# Editing a nanobody against a PemK/MazF family toxin

The target is a type II toxin-antitoxin system PemK/MazF family toxin from Fodinicola.

Target sequence: MARHRSGPAVPETSVLLRGEVWRVVVLNQVERLVVVVGHQQLTAAREDALVADFDQAPVPRTSLLEVPVDDPVAGVVRAMTVAPLRKRWFAERIGRMDDDTMEQVDIALRAALDL

Starting nanobody, numbered sequentially along the chain: QVQLVESGGGLVQAGGSLRLSCAASGRTYLIGSTGWFRQAPGKEREIVGAISLGRGKTYYADSVRGRVTISRDYAQNTVYLQMNSLKPEDTAVYYCAAARGGRRRLIRSEEDVDYWGQGTQVTVSS

Folding the sequences together gives this model.
């Protein structure tokens, strides 16, 4: 399990933890926030991470699939938006949600998937 | 860095209304809570109210309860303080304040504040 470090400099995004909110820069143009929701082992092993959108300009209405949060920053997690995102697009770690907040996110994710 | 700029201050008659605005710029994605403080001449700066930007929880000081409303416009990165039924004792410099996100997001005192605006004067004449 040795890392190859002689190539180009690469951010240490392989240390993405579930519940972390990150600023991502897609195609050097689109900046948005996401929360890491994928299983830790799967995230560590892949070149992408499963994320959900972290919306800071939400419409006023919320649903079971939207989790308003104040930690680590203000926003709404949108459980319907789960998708893979390439690790190289992760630009800045904002912080990590506490366990109680992630429990609410987990409930929303299970509801979105009928699990 | 986050910068906060207040506007909307001025002279108003007692019983009147005024809306203050606080525009945020810079790394605004770090903000979890915004609030308003005021400082009358010769007095300590005191909280007026605050709002958490995610869940929308609010706090209002007893001295203004029922007369003020804090609201936000996400698209403009702006928070508003609507003040009604103004009294001469509301005369003060009003400051916008913001706190980074974290465990205690709702501003309740100056110790919670990470960023301050420059202030805007509100004068309520008799």
């Amino acid at each position: 399990m040795a890392r190859h470090r002689s190539g180009p400099a690469v951010p240490e995004t392989s240390v993405l933890l579930r519940g972390e909110v990150w600023r991502v820069v897609v195609l050097n143009q689109v900046e948005r926030l996401v929360v890491v929701v994928g299983h830790q082992q799967l995230t560590a092993a892949r070149e992408d991470a499963l994320v959900a959108d972290f919306d800071q300009a939400p419409v006023p209405r919320t649903s079971l699939l939207e989790v308003p949060v104040d930690d680590p920053v203000a926003g709404v997690v949108r459980a319907m938006t789960v998708a893979p995102l390439r690790k190289r697009w992760f630009a800045e770690r904002i912080g990590r949600m506490d366990d109680d907040t992630m429990e609410q996110v987990d409930i929303a994710l299970r509801a979105a998937l009928d699990l | 860095q986050v910068q906060l700029v207040e506007s909307g201050g001025g002279l108003v008659q007692a019983g009147g209304s005024l809306r203050l605005s606080c525009a945020a710029s810079g790394r605004t994605y770090l903000i979890g809570s915004t609030g308003w403080f005021r400082q009358a001449p010769g007095k300590e700066r005191e909280i007026v109210g605050a709002i958490s930007l995610g869940r929308g929880k609010t706090y209002y000081a007893d001295s203004v309860r029922g007369r003020v409303t804090i609201s936000r416009d996400y698209a403009q990165n702006t928070v508003y303080l609507q003040m009604n039924s103004l009294k001469p004792e509301d005369t003060a410099v009003y400051y916008c304040a913001a706190a980074r996100g974290g465990r205690r997001r709702l501003i309740r005192s100056e110790e919670d504040v990470d960023y301050w605006g420059q202030g805007t004067q509100v004068t309520v004449s008799s």

All structures and binding effects described here are inferred by computation, not observed in experiments.

## G54V

Problem: The starting nanobody has no reliably predicted pose, so G54 in its CDR2 has no contacts to assign. What does valine do here?

Solution: The modelled interaction gets stronger, and this mutant becomes the incumbent. V54 rests against the target's A74 and G75. Glycine's lack of a side chain leaves room on the target at G75, which a compact hydrophobic group probably fills.

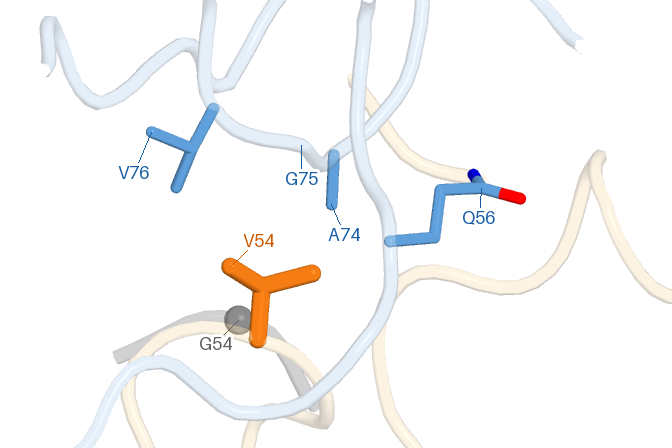
G54V with the binders overlaid, near target Q56, A74, G75 and V76; old side chains are gray, new ones orange and target residues blue. Each close-up shows one of several predicted models, with close polar atoms joined by dashes; some don't hold up in repeat predictions, and the text doesn't count them.

## V54D

Problem: Can aspartate replace V54 against the target's A74 and G75?

Solution: The modelled interaction weakens, so valine stays. D54 still meets A74 but lies close to the target's D70, which loses its salt bridges to the binder's R55 and R105. Repulsion between the two acids is the likely cause.

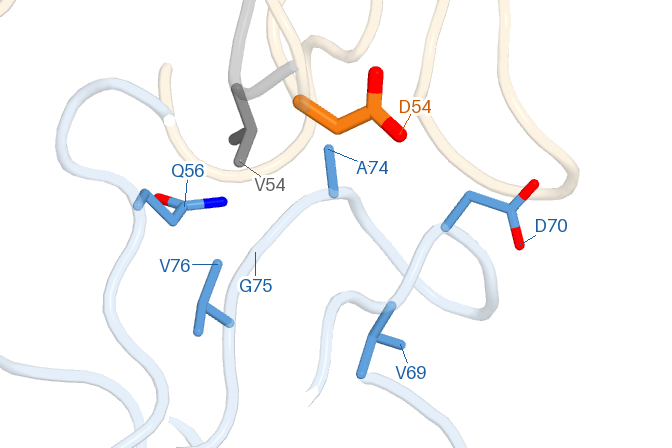
V54D near target D70, A74 and G75.

## Y29N, L30Y and G101A

Problem: In CDR1, Y29 lies against the target's R23, E92 and I94, hydrogen bonding to E92 and, through its backbone, Q56. L30 grazes target V73, and G101 in CDR3 brushes D70 and P72 to A74. What follows from editing all three?

Solution: Together they weaken the modelled interaction and are dropped. The mutant has no dependable pose. Losing the Y29 ring is a plausible cause, but the edits cannot be separated.

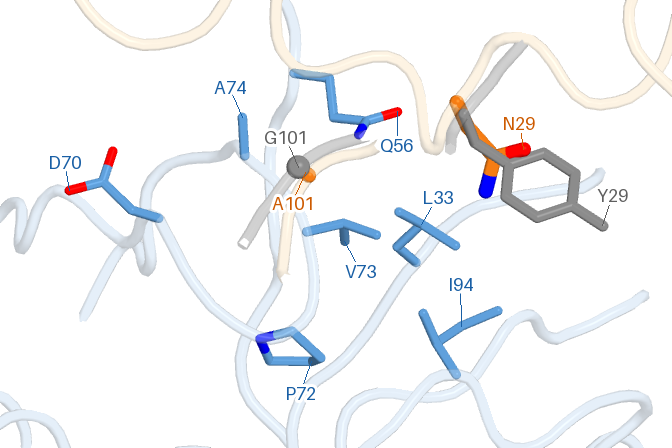
Y29N and G101A overlaid on the earlier pose, near target Q56, D70, V73 and I94.

## G32K

Problem: G32 in CDR1 makes faint contact with the target's A74. How does lysine fare?

Solution: The modelled interaction gets much weaker, and the incumbent stands. The pose becomes uncertain, perhaps because a long, charged side chain cannot fit so near A74.

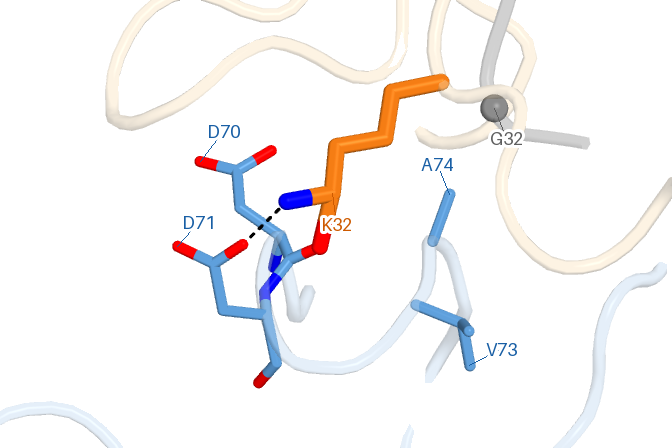
G32K near target D70, D71, V73 and A74.

## G32S

Problem: What happens if the same glycine, beside target A74, becomes serine?

Solution: This edit strengthens the modelled interaction and is kept. S32 also touches A74 only lightly, so the contacts do not explain the gain. Serine may be small enough to fit while making the loop less flexible.

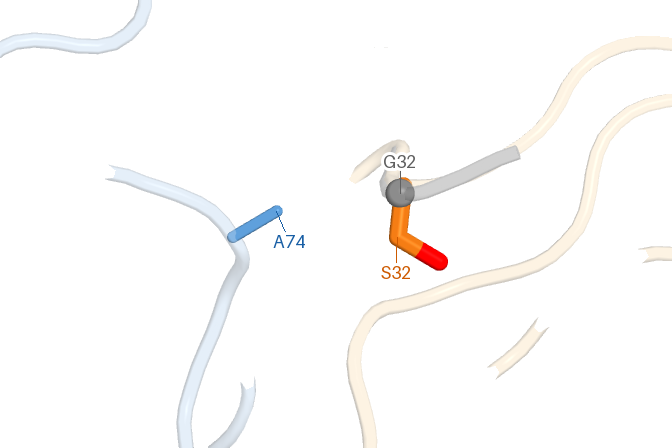
G32S beside target A74.

## L53T

Problem: L53 in CDR2 just reaches the target's P58. What does threonine change?

Solution: A much weaker modelled interaction results, and leucine stays. No pose is predicted with confidence. So light a contact hardly accounts for this, though threonine's branching next to the backbone might disturb CDR2.

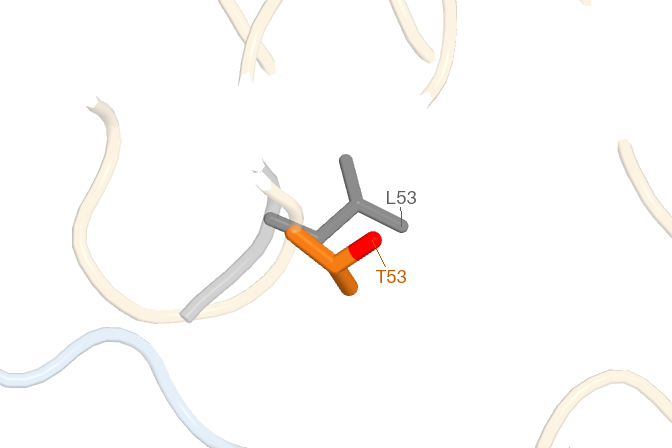
L53T overlaid on the earlier pose, with no target residue close enough to draw.

## S52H

Problem: S52 in CDR2 has no consistent contact with the target. What is the effect of histidine?

Solution: The modelled interaction grows stronger, giving a new incumbent. H52 hydrogen bonds to the target's D70, presumably because its ring reaches an acid too distant for serine.

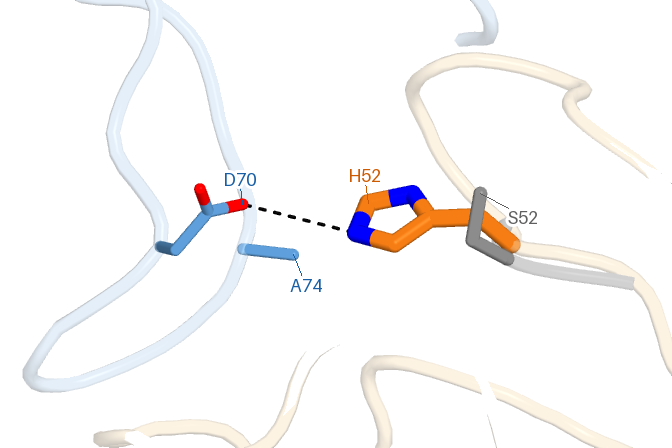
S52H near target D70 and A74.

## L30Y, L53N and R55S

Problem: The binder's L30 grazes target V73 and I94, L53 brushes Q56 and P58, and R55 in CDR2 forms a salt bridge with D70. How do these three edits fare together?

Solution: All three are carried forward, since the modelled interaction strengthens. Y30 hydrogen bonds to E92 and leans on I94. N53 keeps leucine's light contacts, while S55 gives up the salt bridge and skims V59 and P60. That bridge is evidently dispensable here, but this mutant cannot show which edit helps.

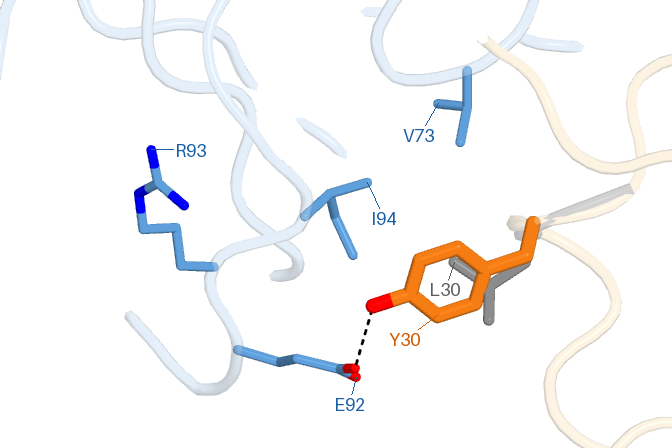
L30Y near target V73, E92, R93 and I94.

## V54E

Problem: V54 now nestles against the target's Q56, A74 and G75, with a hydrogen bond between its backbone and that of V59. How does glutamate compare?

Solution: The modelled interaction becomes far weaker, and the edit is discarded. There is no reliable pose. As with aspartate, a negative charge probably suits this snug site near target D70 poorly.

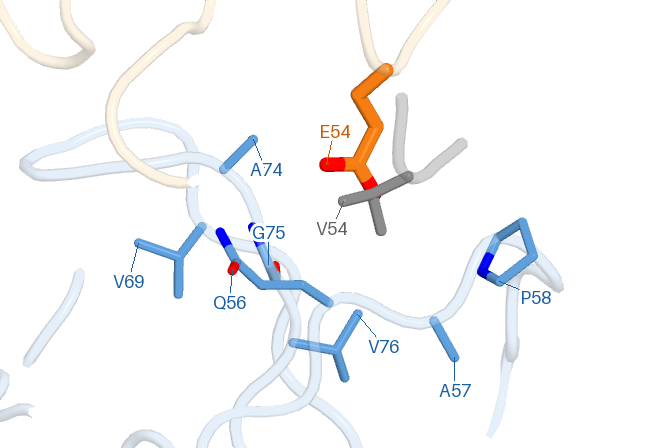
V54E near target Q56, A74, G75 and V76.

## R105N

Problem: R105 in CDR3 lies against the target's D70 and forms a salt bridge with it. What happens with neutral asparagine?

Solution: The modelled interaction is essentially unchanged, and the incumbent keeps arginine. N105 still lies against D70 and hydrogen bonds to it, suggesting that a neutral donor can stand in for the charge.

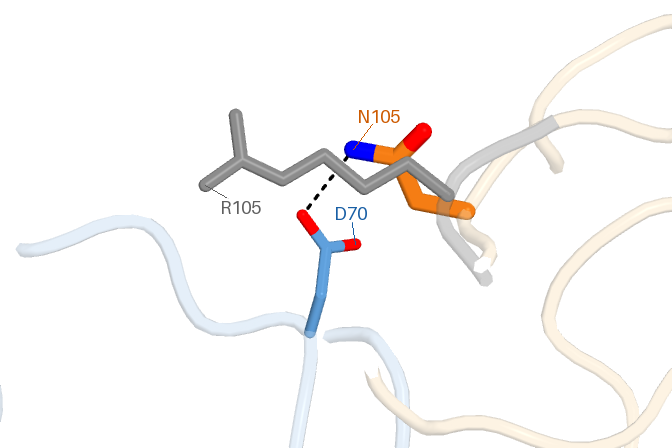
R105N beside target D70.

## V54L, G101A and G102V

Problem: V54 sits against target Q56, A74 and G75, and G101 skims D70, P72 and V73. G102, also in CDR3, shares a backbone-to-backbone hydrogen bond with D70. What if all three grow?

Solution: The modelled interaction weakens sharply, and none is retained. The pose is no longer dependable. Crowding seems likely, though no single edit can be blamed.

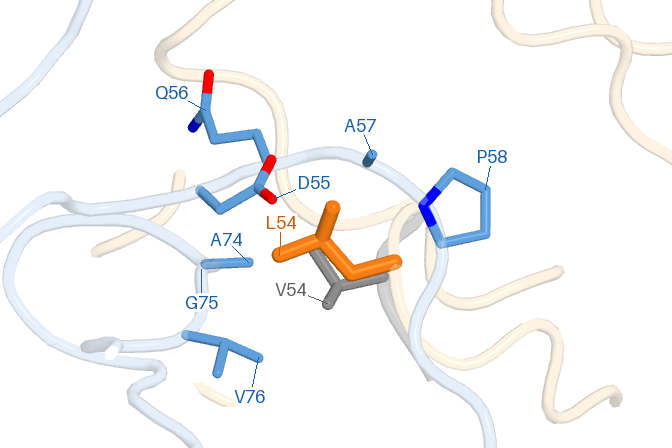
V54L overlaid on the earlier pose, near target Q56, A74, G75 and V76.

## G101N

Problem: G101 lightly touches the target's D70, P72 and V73. What does asparagine alone do there?

Solution: Glycine stays, because the modelled interaction gets much weaker. N101 grazes D70 and P72, while the binder's V54 loses its backbone bond to target V59. A side chain here may shift the whole binder.

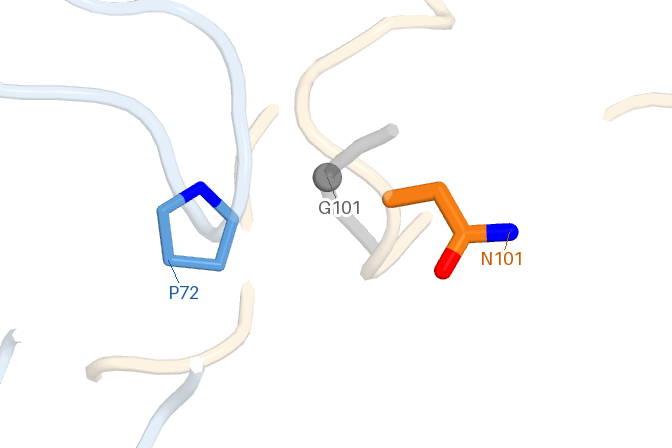
G101N near target P72, with the binders overlaid.

## S55T

Problem: The binder's S55 skims target V59 and P60. Does threonine's extra methyl group matter?

Solution: The modelled interaction holds about level, so the incumbent remains. T55 makes the same light contacts, and its methyl apparently adds little.

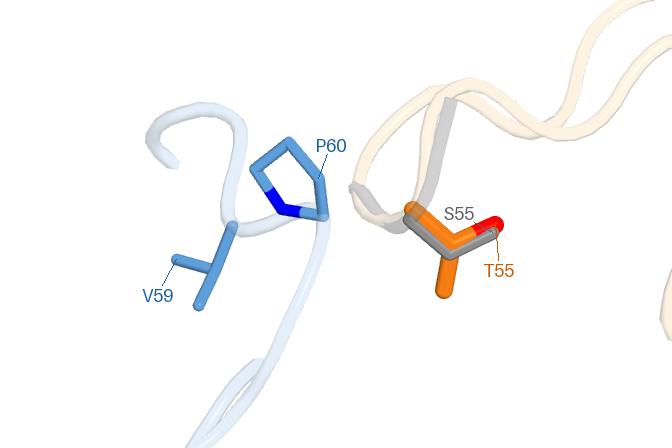
S55T near target V59 and P60.

## G102N

Problem: The binder's G102 bonds to target D70, backbone to backbone. How does asparagine fare?

Solution: It makes the modelled interaction weaker and is not adopted. The backbone bond survives, so the contacts leave the loss unexplained. The loop may favor a shape that glycine adopts more easily.

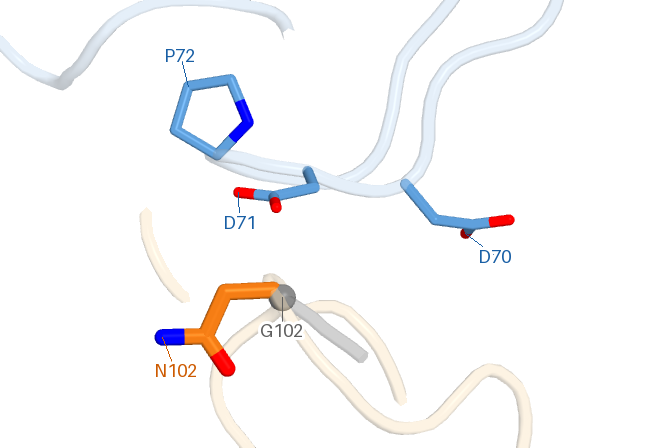
G102N near target D70, D71 and P72.

## V54W

Problem: What if tryptophan takes the place of V54 against target Q56, A74 and G75?

Solution: The modelled interaction is far weaker, and valine stays. W54 presses on Q56, A74 and V76, but two backbone bonds disappear: its own to target V59, and that of the binder's G102 to D70. The bulky ring probably keeps the backbones apart.

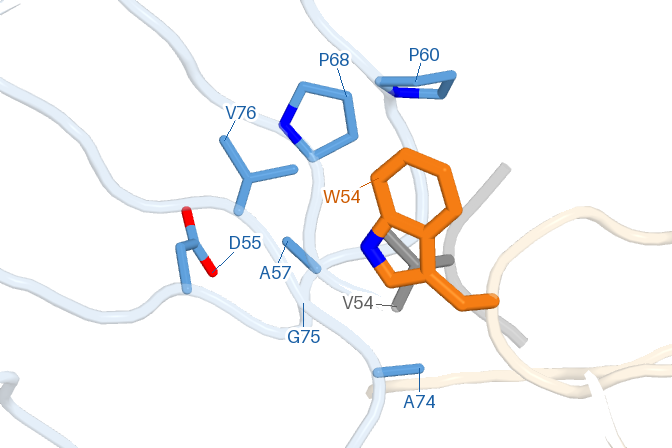
W54's substitution for valine, V54W, near target A57, A74, G75 and V76.

## Y29F

Problem: The binder's Y29 lies against target R23, E92 and I94, hydrogen bonding to the first two and, through its backbone, to Q56. What does removing its hydroxyl do?

Solution: The modelled interaction gets weaker, so tyrosine is retained. F29 keeps its contacts with R23 and I94 and the Q56 bond, but loses the hydrogen bonds to R23 and E92. The hydroxyl likely contributes by linking these oppositely charged residues.

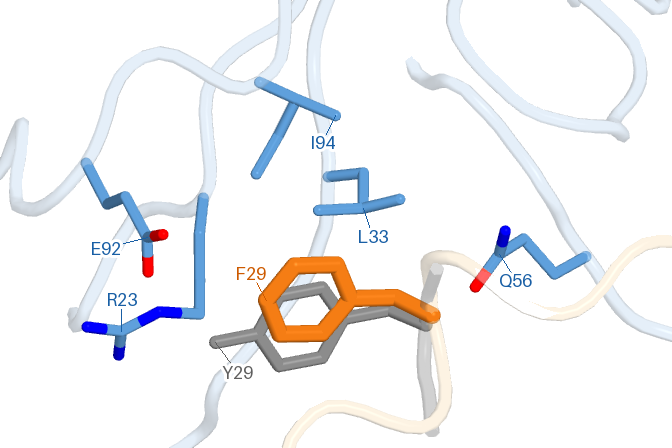
Y29F near target R23, Q56, E92 and I94.

## Y30L

Problem: The binder's Y30 hydrogen bonds to target E92 and leans on I94. What comes of restoring leucine?

Solution: Little changes in the modelled interaction, and the incumbent keeps Y30. L30 only grazes V73 and I94, so tyrosine's extra contacts seem to add little. The earlier three-edit gain therefore probably owes more to L53N, R55S or both.

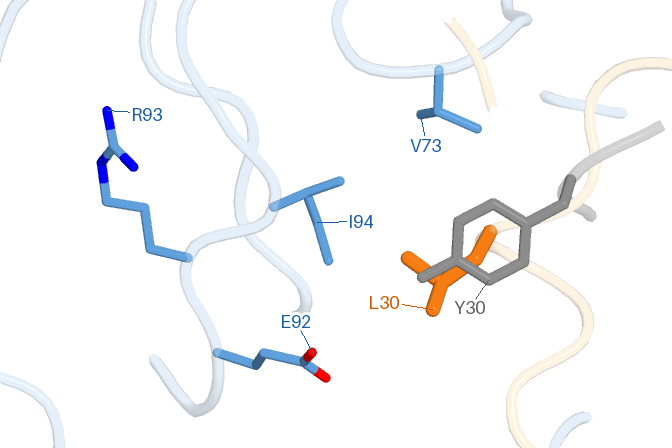
Y30L near target V73, E92, R93 and I94.

## The final design

The best design carries L30Y, G32S, S52H, L53N, G54V and R55S. Its modelled interaction is far stronger than that of the starting nanobody, and its pose is predicted with confidence.

Final sequence: QVQLVESGGGLVQAGGSLRLSCAASGRTYYISSTGWFRQAPGKEREIVGAIHNVSGKTYYADSVRGRVTISRDYAQNTVYLQMNSLKPEDTAVYYCAAARGGRRRLIRSEEDVDYWGQGTQVTVSS

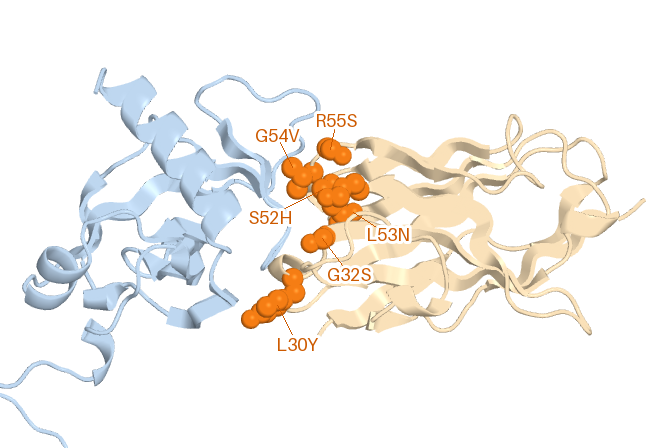
The whole final complex, with the target pale blue, the binder pale orange and side chains that differ from the start as orange spheres.

## What this target wants from a binder

The predictions favor a compact hydrophobic residue at binder position 54, where valine fits against target Q56, A74 and G75 while bonding to the V59 backbone. Nearby, a small serine suits position 32, and in the final model it hydrogen bonds to the A74 backbone.

Target D70 favors hydrogen bond donors: H52, the backbone of G102, and arginine or asparagine at 105. On the target strands bearing R23, E92 and I94, the predictions favor tyrosine at binder position 29, for both its ring and its hydroxyl. The binder's R27 also forms a salt bridge with E92, and its framework Y74 rests on target Q56 to P58, though neither is tested by an edit.

Position 30 accepts tyrosine or leucine, and 55 serine or threonine. The predictions argue against acids or tryptophan at 54, lysine at 32, threonine at 53 and replacing the glycines at 101 and 102.